The binder covers a largely helical surface of MraZ, a bacterial transcriptional regulator, where patches of leucine and phenylalanine lie among charged side chains and loops. It is a 73-residue minibinder with four helices. All structures here are generated by computer, and every effect on binding is predicted from them rather than measured.

Target sequence: MFMGEFQHSIDEKGRIIIPAKFRELLGTSFVVTRGLDHCLFVYPMEEWSLLEQKLKSLPLMKADARAFSRFFFSGATEVEWDKQGRINLPGNLRQYAKLEKECVIIGVSNRVEIWSKETWSEYCDHSEQSFNEIAEKLVDFDFDL

Starting binder: SLLRLLALADKAAKEGDEYGVIMAFVEYIRIYGAEDYENIRKFVEFILEAEKEYNPDDEEHIEYLESMVEGLQ

Here is the predicted structure of the unmutated complex.
Amino acid sequence: MFMGEFQHSIDEKGRIIIPAKFRELLGTSFVVTRGLDHCLFVYPMEEWSLLEQKLKSLPLMKADARAFSRFFFSGATEVEWDKQGRINLPGNLRQYAKLEKECVIIGVSNRVEIWSKETWSEYCDHSEQSFNEIAEKLVDFDFDL
Amino acid sequence: SLLRLLALADKAAKEGDEYGVIMAFVEYIRIYGAEDYENIRKFVEFILEAEKEYNPDDEEHIEYLESMVEGLQ
Repeated sequence: MFMGEFQHSIDEKGRIIIPAKFRELLGTSFVVTRGLDHCLFVYPMEEWSLLEQKLKSLPLMKADARAFSRFFFSGATEVEWDKQGRINLPGNLRQYAKLEKECVIIGVSNRVEIWSKETWSEYCDHSEQSFNEIAEKLVDFDFDL
Repeated sequence: SLLRLLALADKAAKEGDEYGVIMAFVEYIRIYGAEDYENIRKFVEFILEAEKEYNPDDEEHIEYLESMVEGLQ
């Protein structure tokens, strides 16, 4: 289980150290993808495969495998450790998440997230306002949860 | 929470971040599973209405979401 918040810097080549506790849980290879709200999601390969299976079980996903592949895999890449326990983040992912220097790395149960420090601060500061706006919209959708 | 996922999906749609909208749905399925078609459909309907509001010209994406809603009936 991934838990905690850590700060590390990304270097000029896009390499960043992942906390040792998370490296143990991620294994030898894993997936980095674009996440929500301009962060990166990092999944153990086993977790990525389970998620894919769940999504493919839906009737529409089975019928339109090409559309599924386009949307699901287009922002993801398989990543391995270097000799120093760093990962090398591709430029497109670094640009998406605005990773230039200071990063925040968090554990979220069965995945890791990588944020720029600035984006993480903005997310934490503004999430309450978004909740209020969405709560008003929810009245129209009658969720049973 | 569900409210958090809906907020993130709405923000992604407003920003024109098509992948972010898809990842909100992916995250919903990760947390709540793929078994409750009625609630999955409601989540996709929320996304569909947001995309129609913010990105009405992205016809391919809207058609895909409409097909998902129909498949979850």

Each mutant is made from, and compared with, the best design so far, called the parent. Edits always refer to the binder.

## Mutant 1

Ala34Met/Tyr37Phe/Glu45Lys is expected to weaken binding. In the parent, the binder's Ala34 and Tyr37 rest against target Leu58, while its Glu45 grazes target Phe141. The mutant cannot be placed reliably on the target, so contacts do not reveal which edit hurts.

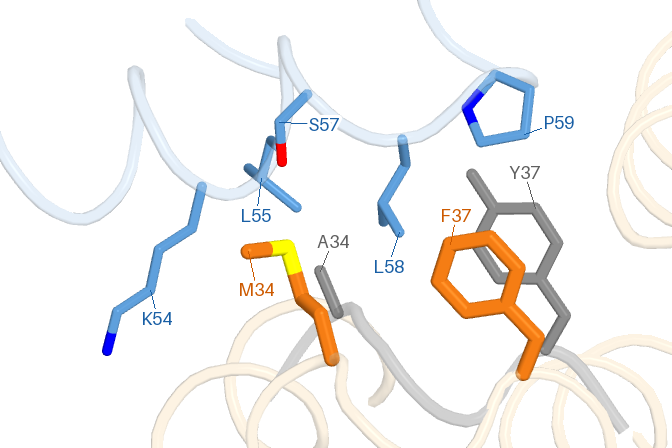
Ala34Met and Tyr37Phe near target Leu58 and Pro59, with old side chains gray, new ones orange and target residues blue. Throughout, dashed lines are the polar contacts of just the one model drawn; a bond that most other predictions lack is treated as absent in the text.

## Mutant 2

The predicted interface for Met23Val is about as good as the parent's. Valine touches target Leu36 and Phe41 just as methionine does, suggesting that a shorter hydrophobic side chain suffices in this part of helix 2. The parent stays.

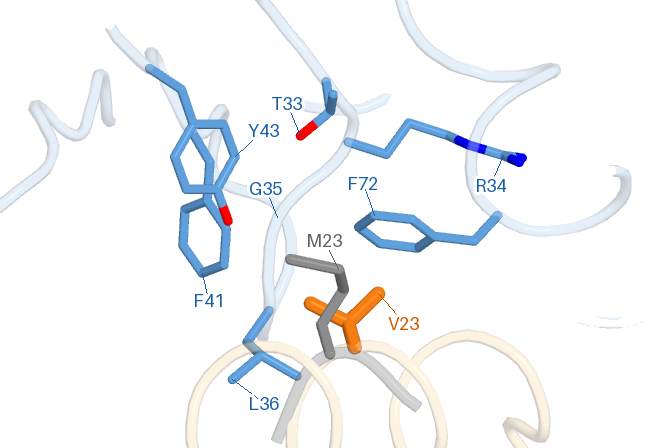
Met23Val beside target Leu36 and Phe41.

## Mutant 3

Next comes Arg4Met/Asp17Met, and modelled binding is essentially unaffected. The edits remove hydrogen bonds to target Tyr123 and Tyr96, but the methionines lie against target Phe131, His38 and Tyr96. Packing may offset the lost bonds. Neither edit is kept.

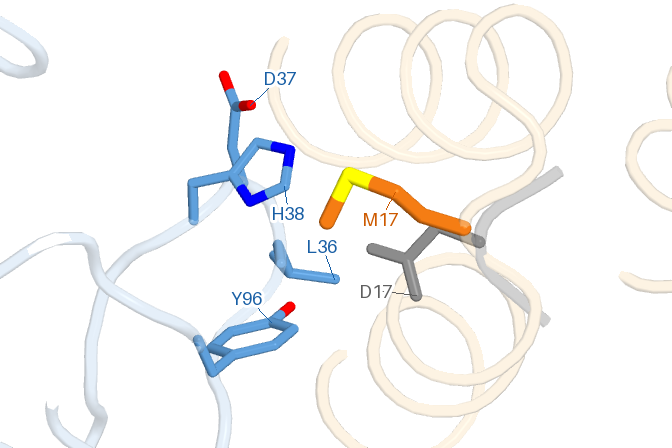
Asp17Met near target His38 and Tyr96.

## Mutant 4

Leu6Phe/Glu27Asp/Ser67Glu is expected to reduce binding. The original leucine nestles against target Leu138 and Phe143, the glutamate pairs with target Arg111, and the serine meets target Leu60. Added bulk, shorter reach or new charge could each cost something, but no dependable model of the complex settles it.

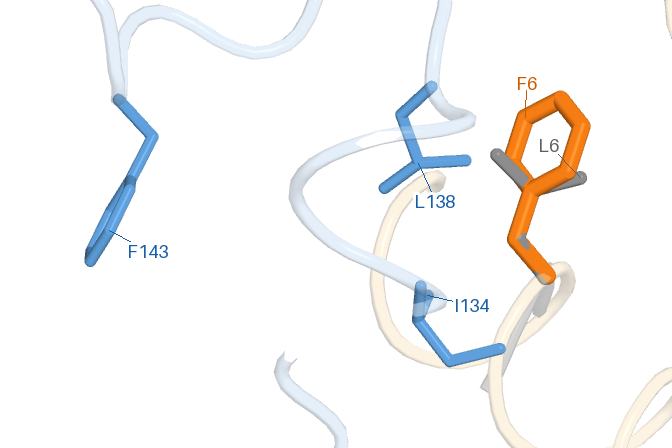
Leu6Phe among target Ile134, Leu138 and Phe143.

## Mutant 5

For Glu38Leu, the computed interface is likely on a par with the parent's. The edit removes a negative charge on helix 3 near target Asp144, and leucine finds no lasting partner. Any repulsion there is probably minor, and glutamate stays.

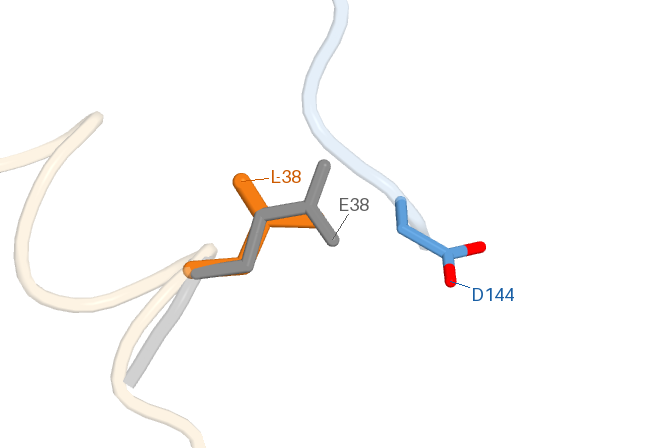
Glu38Leu near target Asp144.

## Mutant 6

With Asp10Trp, predicted binding hardly changes. Tryptophan keeps this helix 1 position against target Ile134 and trades a salt bridge with target Lys137 for packing against that lysine. The exchange appears roughly even and is not adopted.

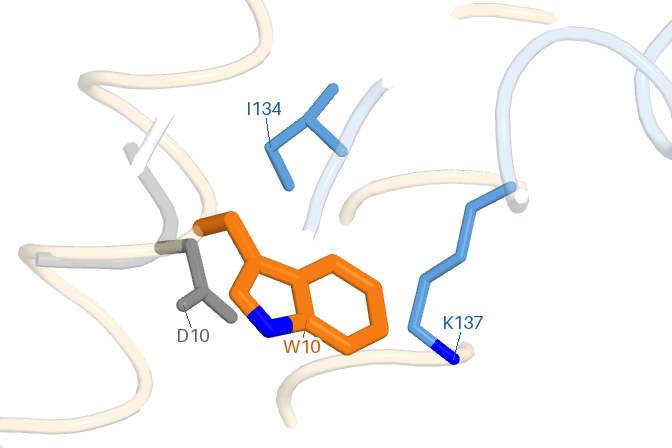
Asp10Trp beside target Ile134 and Lys137.

## Mutant 7

Arg4Met/Ile29Val is expected to leave binding about as it is. Valine preserves isoleucine's contacts with target Lys54 and Leu55. Methionine again keeps target Phe131 but gives up the hydrogen bond to target Tyr123, which now looks dispensable. The parent stands.

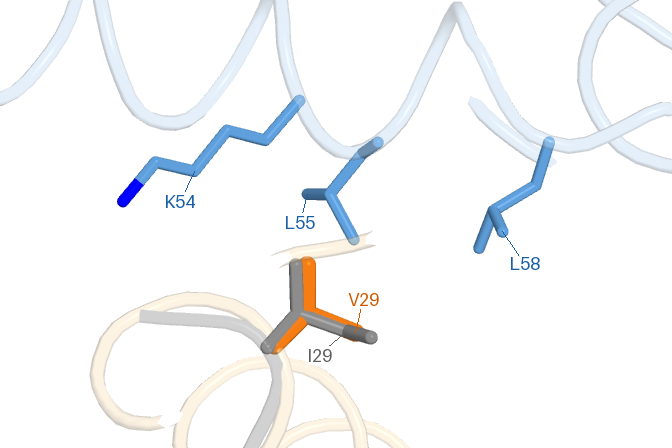
Ile29Val near target Lys54, Leu55 and Leu58.

## Mutant 8

The modelled interface for Ala34Pro/Leu72Phe is likely better than the parent's. Proline, in the loop after helix 2, keeps alanine's contact with target Leu58 and adds target Lys54. On helix 4, phenylalanine settles against target Leu58 and Pro59, where leucine only brushed the former. Fuller coverage of this patch plausibly helps, and both edits carry forward.

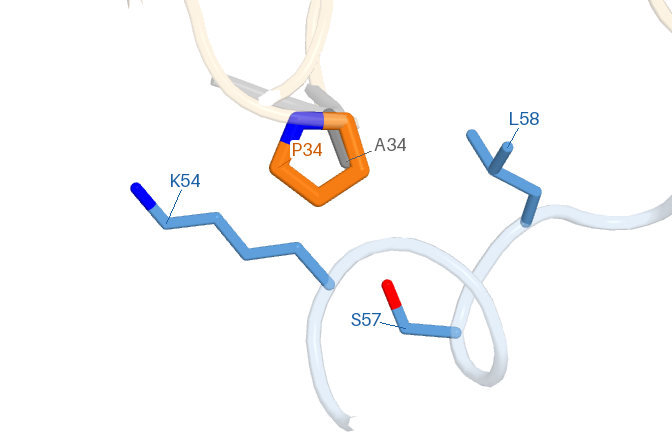
Ala34Pro beside target Lys54 and Leu58.

## Mutant 9

Here the edit is Phe72Met, and predicted binding falls. Methionine scarcely reaches target Leu58 and loses target Pro59, much like the earlier leucine. This single change suggests that the broad aromatic ring matters beyond mere hydrophobicity. Phenylalanine stays.

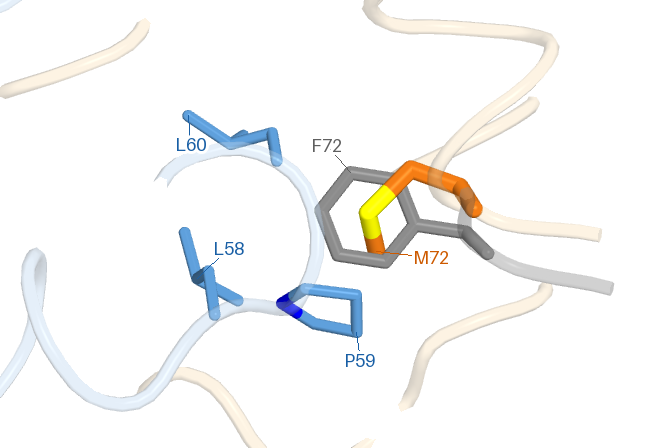
Phe72Met near target Leu58, Pro59 and Leu60.

## Mutant 10

Ile29Trp/Arg30Trp is expected to weaken binding greatly. The tryptophans reach new target residues, Glu47, Leu50 and Ser57. However, binder position 29 loses target Leu55, and binder Pro34 loses target Lys54 and Leu58. Two large rings near the end of helix 2 may push the following loop away.

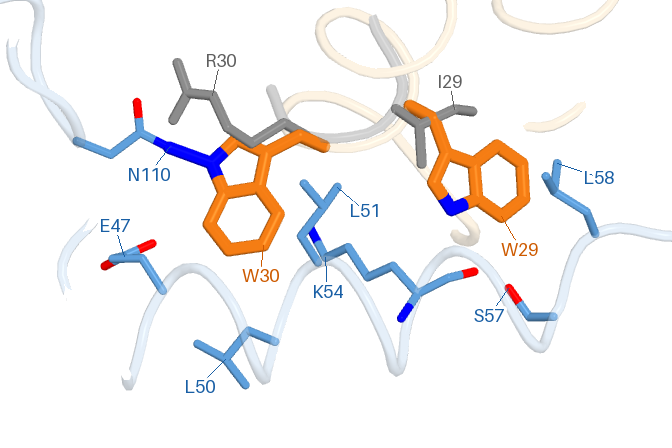
Ile29Trp and Arg30Trp near target Leu51, Lys54 and Leu58.

## Mutant 11

The predicted interface for Ala7Asp/Arg30Gly/Ile40Gly is likely worse than the parent's. Aspartate gains a hydrogen bond to target Ser130 but loses alanine's contact with target Phe131, and removing the arginine ends its packing against target Leu51. The glycines may also destabilize their helices, so the blame cannot be assigned.

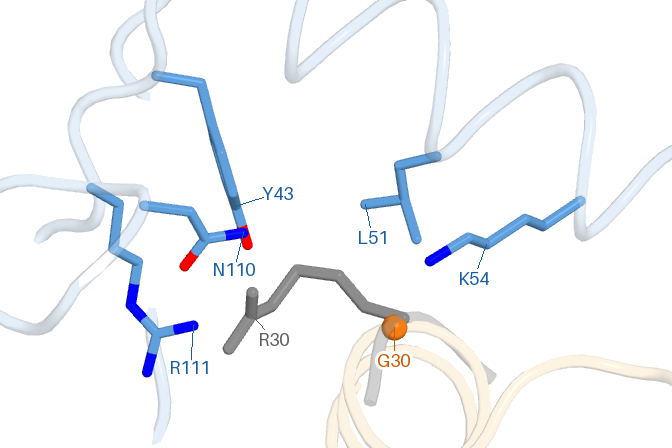
Arg30Gly near target Leu51, Lys54 and Arg111.

## Mutant 12

With Leu3Gln/Phe43His/Glu45Ala, computed binding drops sharply. Binder Leu3 sits against target Phe131, Ile134 and Leu138, and glutamine retains only the last. The other two positions make only glancing contact before and after. A polar group in a greasy patch is the likeliest cause, though it is not tested alone.

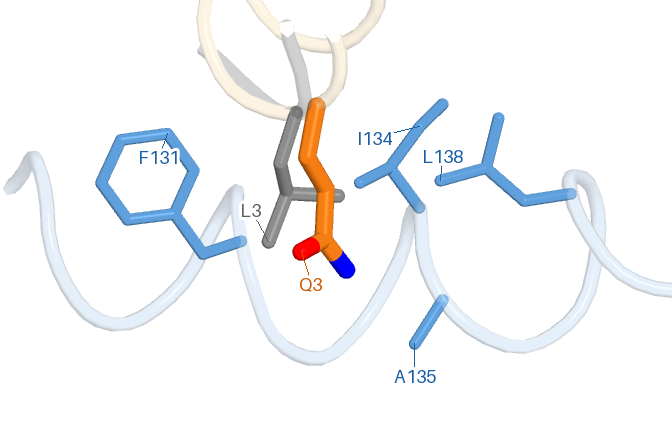
Leu3Gln among target Phe131, Ile134 and Leu138.

## Mutant 13

His61Phe is expected to improve binding greatly. Histidine at this helix 4 position has no consistent target contact, whereas phenylalanine meets target Phe71. Burying two nonpolar rings together probably explains the gain, and binder Met23 also picks up target Arg34 and Gly35. This mutant becomes the parent.

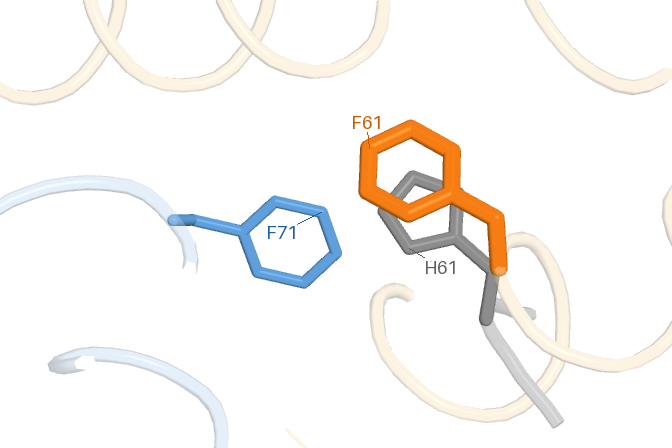
His61Phe beside target Phe71.

## Mutant 14

For Glu18Gln/Met23Gln/Tyr64Phe, the modelled interface likely surpasses the parent's. Binder Gln18 stays against target Phe71, now without a charge. Binder Gln23 keeps methionine's contacts and adds a hydrogen bond to the backbone of target Arg34. Binder Phe64 retains target Ala67 and Phe71 while gaining target Asp64 and Phe68. Shedding a charge and a hydroxyl may suit this aromatic surface, but no edit can be credited alone. All three carry forward.

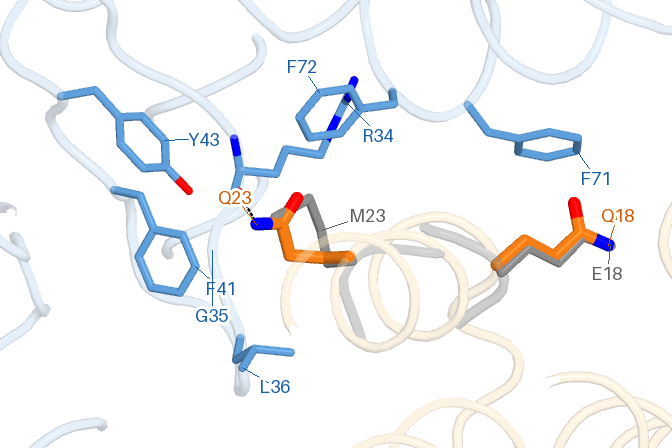
Met23Gln and Glu18Gln near target Arg34, Leu36 and Phe71.

## Mutant 15

Next is Tyr19Trp/Gln23Asn/Arg30Gln, and predicted binding is much diminished. Tryptophan adds target Arg70 and Gly75 to tyrosine's contacts. The shorter asparagine bonds to the target backbone but no longer reaches target Phe41, while binder Gln30 still meets target Leu51 and Lys54. These contacts do not readily explain so large a loss.

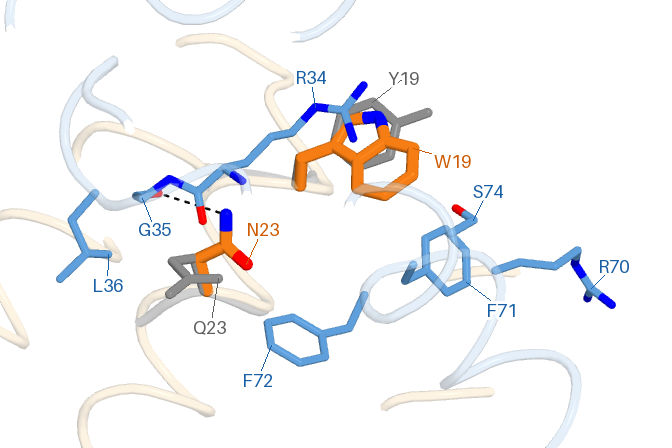
Gln23Asn and Tyr19Trp near target Arg34, Gly35 and Phe71.

## Mutant 16

Ala7Trp/Gln23Ile is expected to leave binding roughly unchanged. Tryptophan exchanges target Phe131 for target Ser127, Ser130 and Ile134. Isoleucine stays against target Leu36 but loses the backbone hydrogen bond, along with target Phe41 and Phe72. Either the edits offset each other or neither matters much, and the parent is retained.

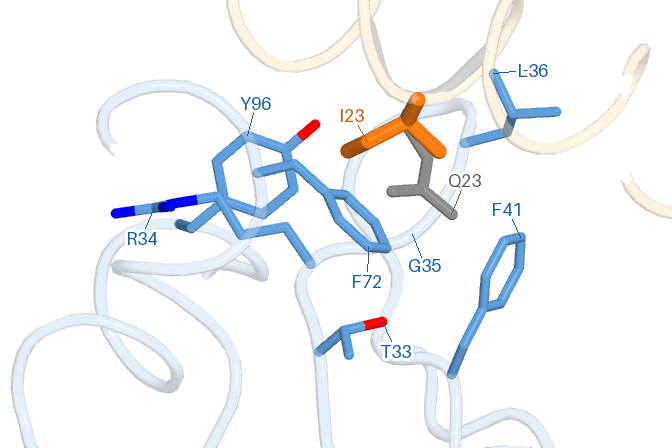
Gln23Ile near target Arg34, Gly35 and Leu36.

## Mutant 17

The computed interface for Ala24Tyr/Val26Lys is likely far worse than the parent's. Binder Ala24 only skims target Leu36, but binder Val26 is surrounded by target Leu51, Leu55, Phe68 and Phe72. Burying a lysine there would probably be costly, and tyrosine may crowd its neighbours. With no trustworthy placement of the mutant, both remain inferences.

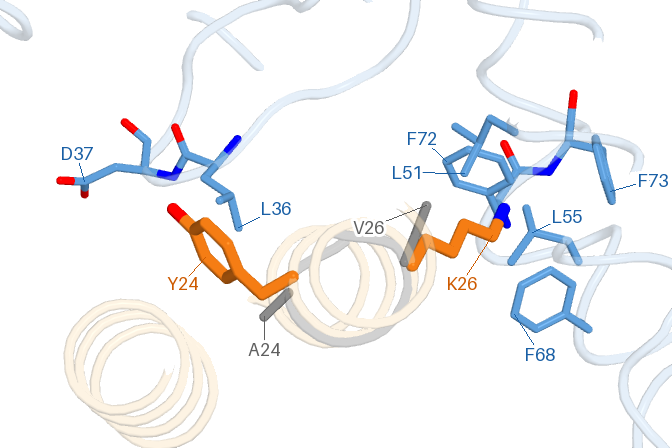
Val26Lys and Ala24Tyr laid onto the parent's pose, near target Leu36, Leu51, Leu55 and Phe72.

## Mutant 18

With Ile22Phe/Gln23Tyr/Glu27Trp, modelled binding falls steeply. Phenylalanine adds a contact with target Phe72, and tyrosine bonds to that residue's backbone but abandons glutamine's packing and its bond to target Arg34. Tryptophan replaces the salt bridge to target Arg111 with packing. Binder Gln18 and Phe64 both lose target Phe71, suggesting that the combined bulk unseats helix 2 and its neighbours.

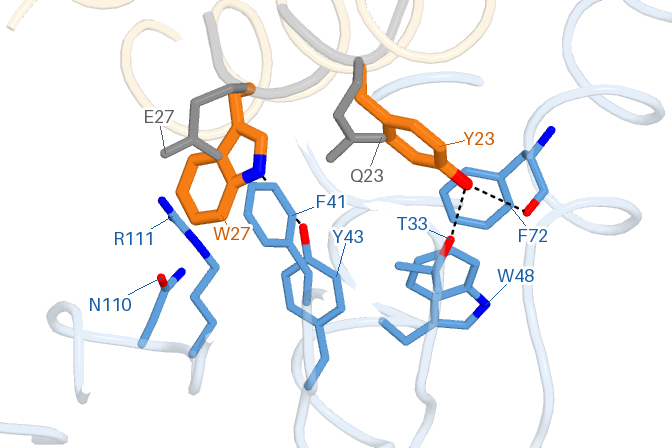
Gln23Tyr and Glu27Trp near target Phe41, Tyr43, Phe72 and Arg111.

## The best design

Mutant 14 is the best overall, predicted to bind far better than the start. It carries Glu18Gln/Met23Gln/Ala34Pro/His61Phe/Tyr64Phe/Leu72Phe.

Final binder: SLLRLLALADKAAKEGDQYGVIQAFVEYIRIYGPEDYENIRKFVEFILEAEKEYNPDDEEFIEFLESMVEGFQ

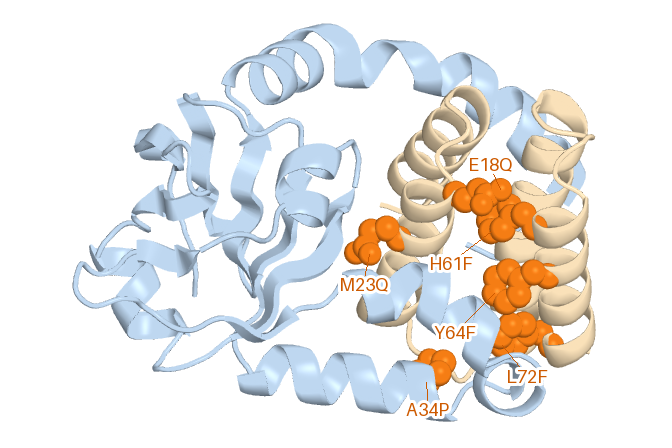
The final complex, with the target pale blue, the binder pale orange and side chains that differ from the start as orange spheres.

## What MraZ wants from a binder

The predictions favor phenylalanines along helix 4, most clearly at binder position 61, against target Phe71, and at 72, against target Leu58 and Pro59. The binder's Gln18, Gln23, Pro34 and Phe64 are supported only as parts of combinations. Modest hydrophobic side chains appear to suit binder position 3, beside target Phe131 and Ile134, and position 26, among the target's leucines and phenylalanines. Binder position 23 accommodates methionine, valine, glutamine or isoleucine in the settings tried, each touching target Leu36, while positions 4, 10, 17 and 38 tolerate change without gain.

On the evidence of combined edits, the predictions disfavor polar or charged groups at binder positions 3 and 26, glycines in helices, and giving up the salt bridge between binder Glu27 and target Arg111. They also argue against adding large rings to helix 2, even where those rings make new contacts.